Nanobody substitutions against a FeoA-like protein

The target is a bacterial ferrous iron transporter FeoA-like domain-containing protein.

Target sequence: MDLLMAPTGKIMRIIKIKLDGEQKKQLANMGFVENANITVLTENTGNIIVNVKDSRVGIGKDIAQRIIVVPE

Starting nanobody, numbered sequentially rather than by an antibody scheme: EVQLVESGGGVVQPGGSLRLSCAASGFTFSLAPMYWYRQAAGIERELIAAIDSDGGTEYVDSVKGRFTISRDNSENTMYLQMNSLRAEDTGLYYCARNRVIDGIIYLDSNLIWGQGTLVTVSS

Structure prediction before any mutation:
Amino acid sequence: MDLLMAPTGKIMRIIKIKLDGEQKKQLANMGFVENANITVLTENTGNIIVNVKDSRVGIGKDIAQRIIVVPE
Amino acid sequence: EVQLVESGGGVVQPGGSLRLSCAASGFTFSLAPMYWYRQAAGIERELIAAIDSDGGTEYVDSVKGRFTISRDNSENTMYLQMNSLRAEDTGLYYCARNRVIDGIIYLDSNLIWGQGTLVTVSS
């Protein structure tokens, strides 16, 4: 499922990132990589707030649709 | 409130060196990636170097091997060491950071910008 559809509070594992170029590199620098754990915490206007690598990070919903996850 | 202040710009001959500083104030420096951008006259700002919170660095090809980005979290300061300067390096140099609001790091295009420091490379 894409990350936008993931249930809040559930630990997920990233299996694919459907982005390339600078966006993928920026995400990777913040810990968004294959096999990393990610948890959706909440959403605000235009962003979802996730926990990755002990950081709270806001990403756009369009970016969240390109991150494919499975339940851990 | 976060403020970024660049310094260290100036006039230098080709082949020379400069060290730029970006002093951060307001809130926590160490949690978010930081960036150096430059803007030549008539051109869009371009990203030239990035450093993440763990110290990982990235450079565009045009500066790789000549410029070194670094950070000192105890002084809330980022640096850009520029060596082997060329005329095409002339421009206004900005430091930037992702927004951090209520402990949330926003990975979008809405960066916090400094005012810039001018670097001129000429004979």

All structures and outcomes here are computed predictions, and none has been measured in an experiment.

What does L107D do to the starting design, the first parent against which candidates are compared? Binder L107, in CDR3, rests against target M30, V57 and I59, and its backbone hydrogen-bonds to that of target G58.

Result: The substitution is computed to be strongly unfavorable. The candidate has no reliable binding pose, probably because burying a charged carboxylate among nonpolar side chains is costly.

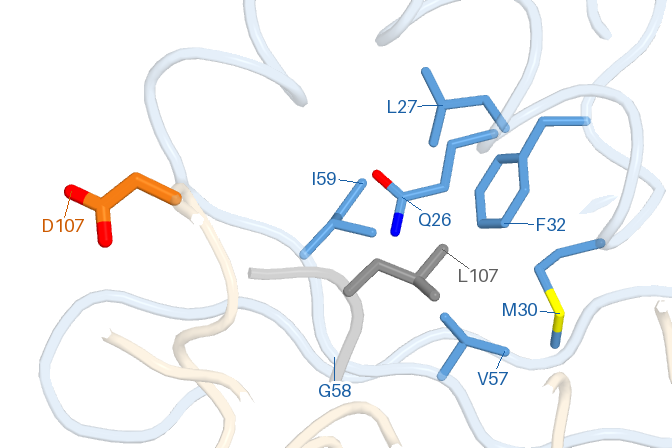
L107D overlaid on the parent's pose, with the old side chain gray, the new one orange and target residues, including M30, V57 and I59, blue. Dashes in these pictures mark polar contacts in a single prediction; the text follows the consensus of the predictions, so the two can differ.

How does L107Y fare? It puts an aromatic ring in place of the leucine that meets target M30, V57 and I59.

Result: Tyrosine is predicted to be very harmful, and the complex cannot be modelled with confidence. Its large, rigid ring and polar hydroxyl may not suit the space the leucine occupies.

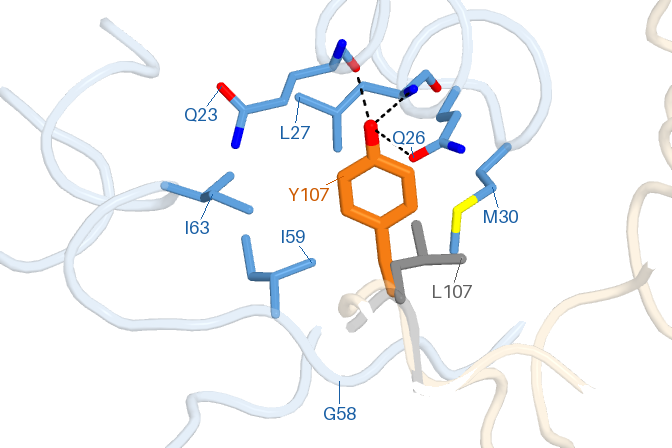
L107Y with target Q26, L27, M30, I59 and I63.

What about L107H, which offers a smaller ring to the same patch of target M30, V57 and I59?

Result: This candidate is computed to be far less favorable than the parent. No dependable pose emerges, perhaps because histidine's ring nitrogens need hydrogen-bond partners that this hydrophobic patch does not readily supply.

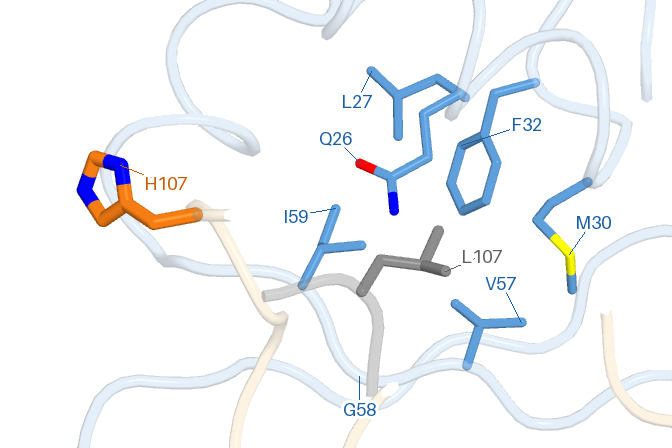
L107H overlaid on the parent's pose, near target M30, V57 and I59.

What happens with Y106N? Binder Y106 lies against N47, I49 and G58 in the target's strands.

Result: The change is predicted to be harmful, and the nanobody's placement becomes uncertain. A short polar amide probably cannot cover the strand surface as the broad aromatic ring does.

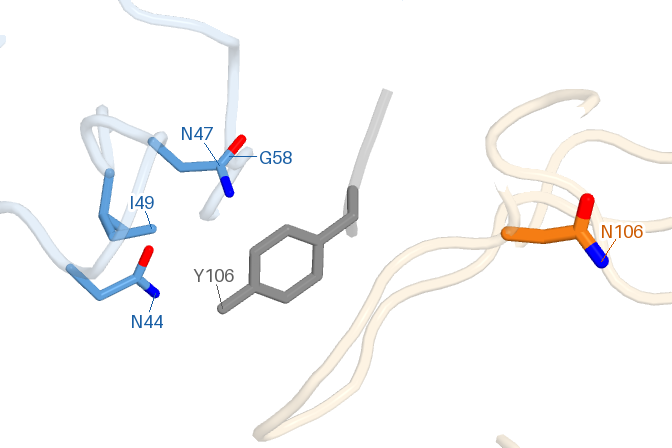
Y106N overlaid on the parent's pose, beside target N44, N47, I49 and G58.

What is the effect of L107P? The parent's leucine touches target M30, V57 and I59 while pairing with target G58 through its backbone.

Result: Proline is computed to be highly unfavorable, with no trustworthy pose. It lacks a backbone NH and restricts the chain's shape, either of which could disrupt the pairing with G58.

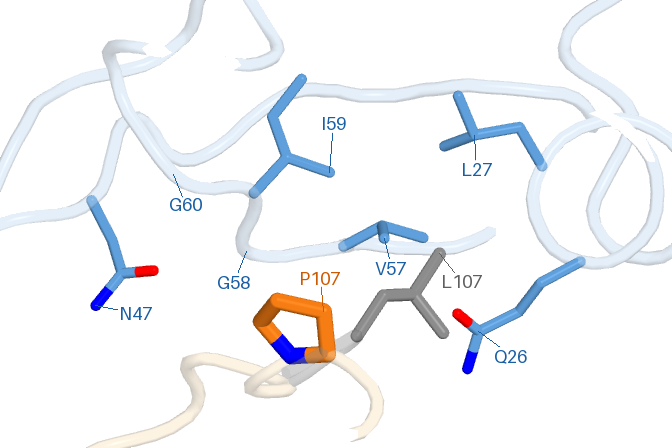
L107P overlaid on the parent's pose, alongside target V57, G58 and I59.

How does the design respond to I104Q? Binder I104, also in CDR3, sits against target strand residues I49, R56 and V57.

Result: The substitution is predicted to be very harmful, leaving the binding pose unresolved. The likely cause is the exchange of a branched hydrophobic group for a flexible amide that prefers water.

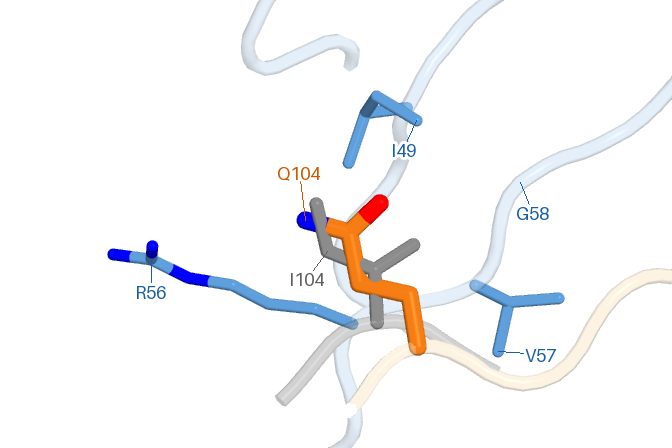
I104Q with target I49, R56, V57 and G58.

What does L107V change? It shortens the side chain that contacts target M30, V57 and I59 by one carbon and moves the branch closer to the backbone.

Result: Valine is computed to be strongly favorable, and this candidate becomes the parent. V107 keeps M30, I59 and the backbone bond to G58, and trades V57 for target helix residues Q26 and L27. Elsewhere, binder Y35 now rests on target N29, binder I51 makes a backbone hydrogen bond to N29, and binder V60 meets target K25. A more compact nonpolar group may let the whole nanobody settle against the helix.

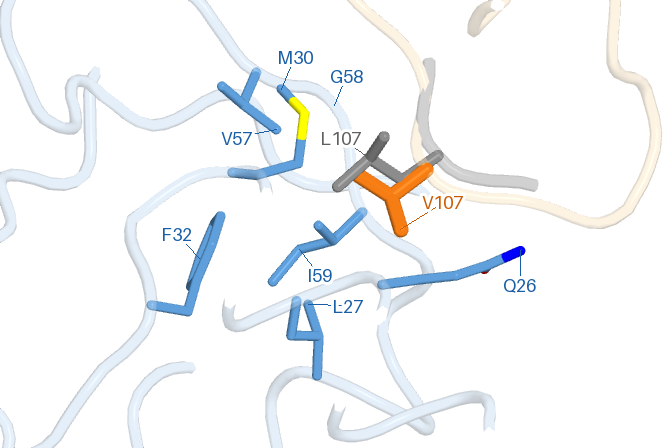
L107V among target Q26, L27, M30, G58 and I59.

How does Y35I compare with this parent? Binder Y35, in CDR1, leans on target Q26 and N29.

Result: The change is predicted to be harmless but brings no clear gain, so the parent keeps its tyrosine. I35 only grazes N29, which suggests that the ring's contacts are dispensable here when a hydrophobic side chain takes its place.

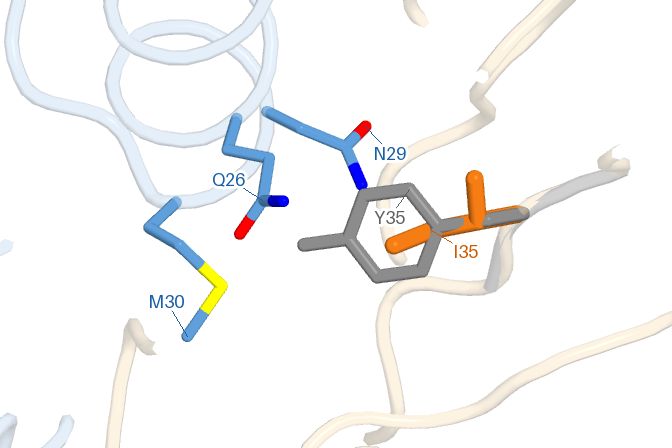
Y35I beside target Q26, N29 and M30.

What follows from I105L, a swap between isomers? Binder I105 touches target M30 and forms backbone hydrogen bonds with the backbone of target R56 and G58.

Result: Leucine is computed to be unfavorable and is not kept. L105 has the same partners, so the contacts alone do not explain the loss.

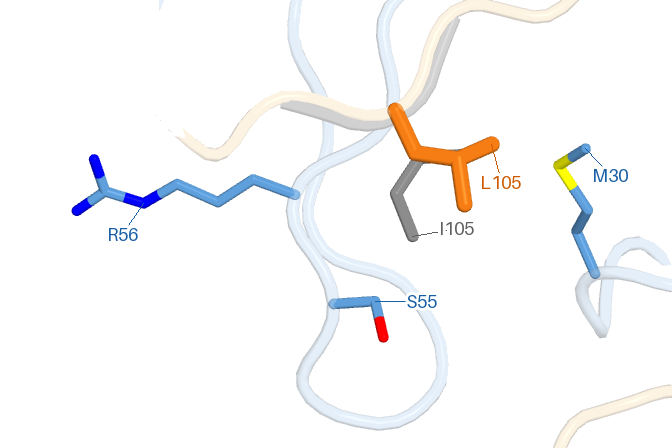
I105L with target M30, S55 and R56.

And what of I105W? A much larger side chain replaces the isoleucine that meets target M30 and pairs with target R56 and G58.

Result: Tryptophan is predicted to be helpful, making I105W+L107V the parent. W105 retains the same contacts, while binder M34 gains a backbone hydrogen bond to target N29. The broad indole may cover M30 better than either isoleucine or leucine and shift CDR1 a little, though the contacts do not establish this.

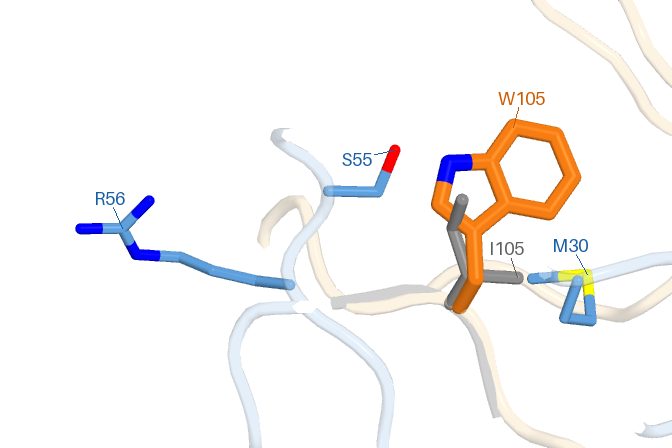
I105W with target M30, S55 and R56.

What does P33I do? Binder P33, in CDR1, is another residue that lies against target M30.

Result: The substitution is computed to be strongly unfavorable, and no convincing complex is found. Isoleucine is also nonpolar, so the loss may reflect its greater bulk or the removal of proline's restraint on the loop.

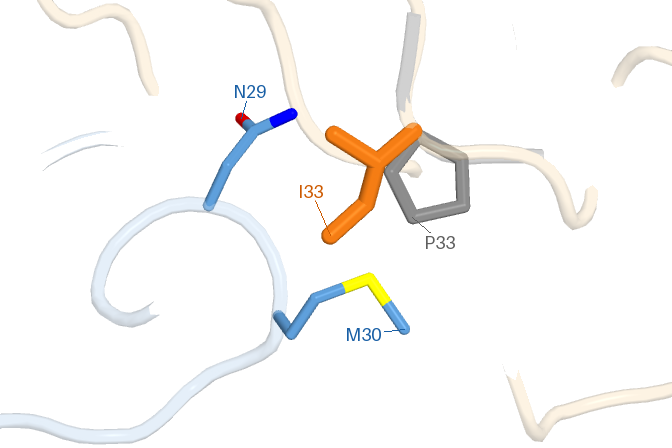
P33I overlaid on the parent's pose, next to target N29 and M30.

How does P33T perform, with a small polar residue replacing the proline that touches target M30?

Result: Threonine, too, is predicted to be very harmful, with the pose in doubt. Since both replacements fare badly despite their different size and polarity, proline's ring shape or backbone constraint is probably what matters.

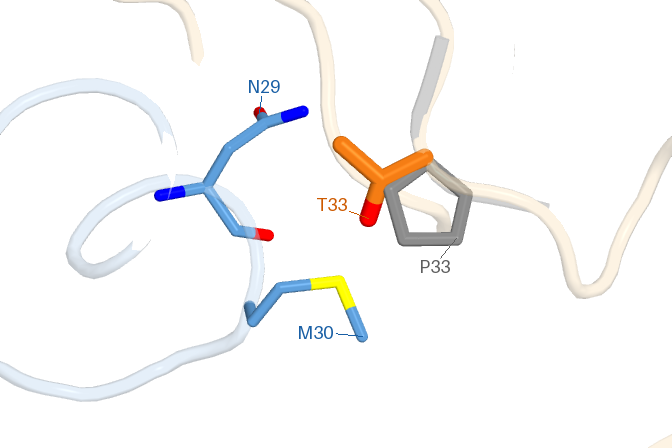
P33T overlaid on the parent's pose, next to target N29 and M30.

What is the outcome of Y35D? In the current parent, Y35 contacts target Q26 and N29 and also hydrogen-bonds to N29.

Result: Aspartate is computed to be highly unfavorable, and the candidate has no reliable pose. Isoleucine is tolerated in the previous parent, so the trouble is more likely a short, charged group at the interface than the missing ring alone.

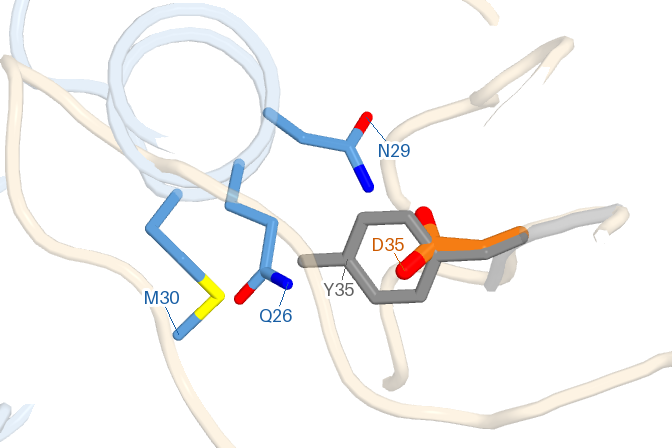
Y35D overlaid on the parent's pose, near target Q26, N29 and M30.

What does the charge reversal D108R bring? Binder D108, in CDR3, makes only glancing contact with target Q26.

Result: Arginine is predicted to be very harmful. R108 finds no consistent partner on the target, and losing so light a contact does not explain so large an effect. The aspartate might instead support the shape of CDR3.

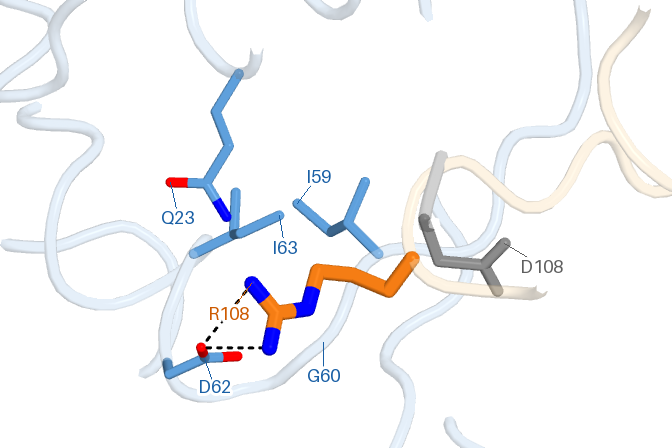
D108R with target Q23, I59, D62 and I63.

How does V107H fare in this parent? Binder V107 now nestles against target L27, M30 and I59 and pairs with the backbone of target G58.

Result: Histidine is again computed to be strongly unfavorable, with no well-defined pose. A polar ring appears to suit this site poorly whether it replaces leucine or valine.

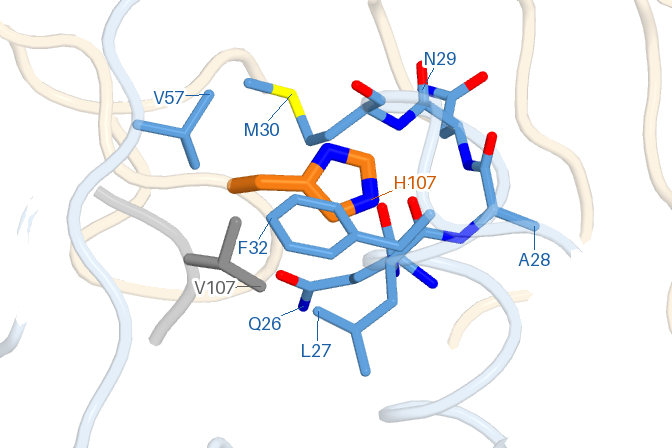
V107H overlaid on the parent's pose, near target Q26, L27, M30 and V57.

What happens with V107T? It keeps nearly the shape of the valine that meets target L27, M30 and I59, exchanging a methyl group for a hydroxyl.

Result: The exchange is predicted to be very harmful, and valine stays. T107 preserves those contacts and the backbone pairing with target G58, and even adds a hydrogen bond to the G58 backbone. That bond probably fails to repay the cost of moving a hydroxyl from water into nonpolar surroundings.

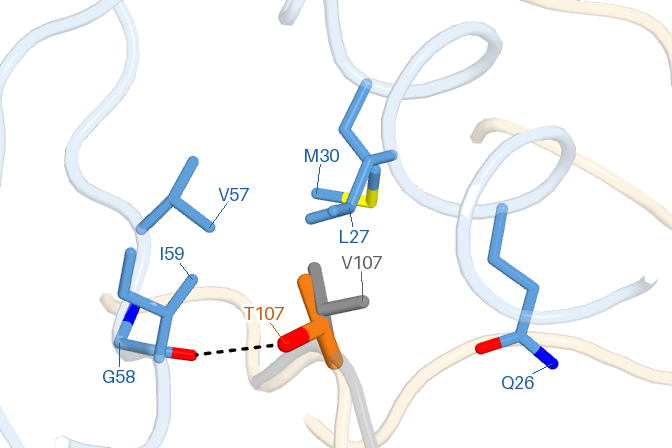
V107T among target L27, M30, G58 and I59.

The best design overall is I105W+L107V, computed to be far more favorable than the start, with a confidently modelled interface.

Its sequence: EVQLVESGGGVVQPGGSLRLSCAASGFTFSLAPMYWYRQAAGIERELIAAIDSDGGTEYVDSVKGRFTISRDNSENTMYLQMNSLRAEDTGLYYCARNRVIDGIWYVDSNLIWGQGTLVTVSS

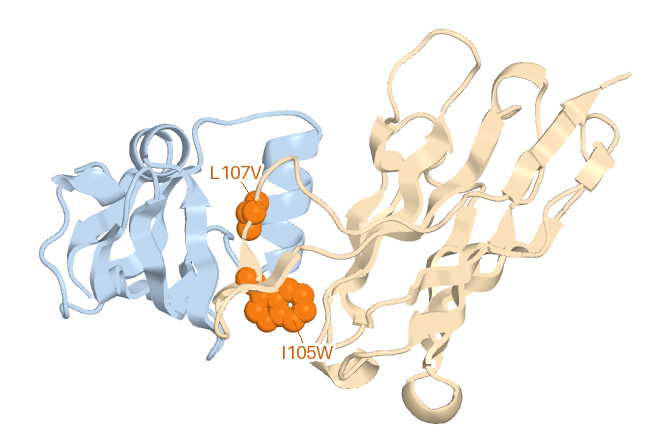
The whole final complex, with the target pale blue, the binder pale orange and the side chains of I105W+L107V as orange spheres.

Against this target, the predictions favor a CDR3 that pairs backbone to backbone with target R56 and G58 through binder positions 105 and 107. Position 107 does best with a compact, wholly nonpolar valine facing target L27, M30 and I59. Around it, they favor hydrophobic I104 against target I49, R56 and V57, a broad W105 against M30, and aromatic Y106 over G58.

At the target helix, the predictions favor binder P33 against M30 and either tyrosine or isoleucine at position 35. Target N29 anchors hydrogen bonds with binder M34, Y35, I51 and D52. The final model also has binder framework residues Y37, L47 and V60 along target E22, K25 and Q26, and salt bridges from binder D52 and D54 to target K53, although no candidate tests their importance.

The predictions disfavor charged, polar, aromatic or proline residues at binder position 107, polar amides at 104 and 106, leucine at 105, isoleucine or threonine at 33, aspartate at 35 and arginine at 108. At the hydrophobic center of this interface, they favor a well-fitting nonpolar side chain over an extra hydrogen bond.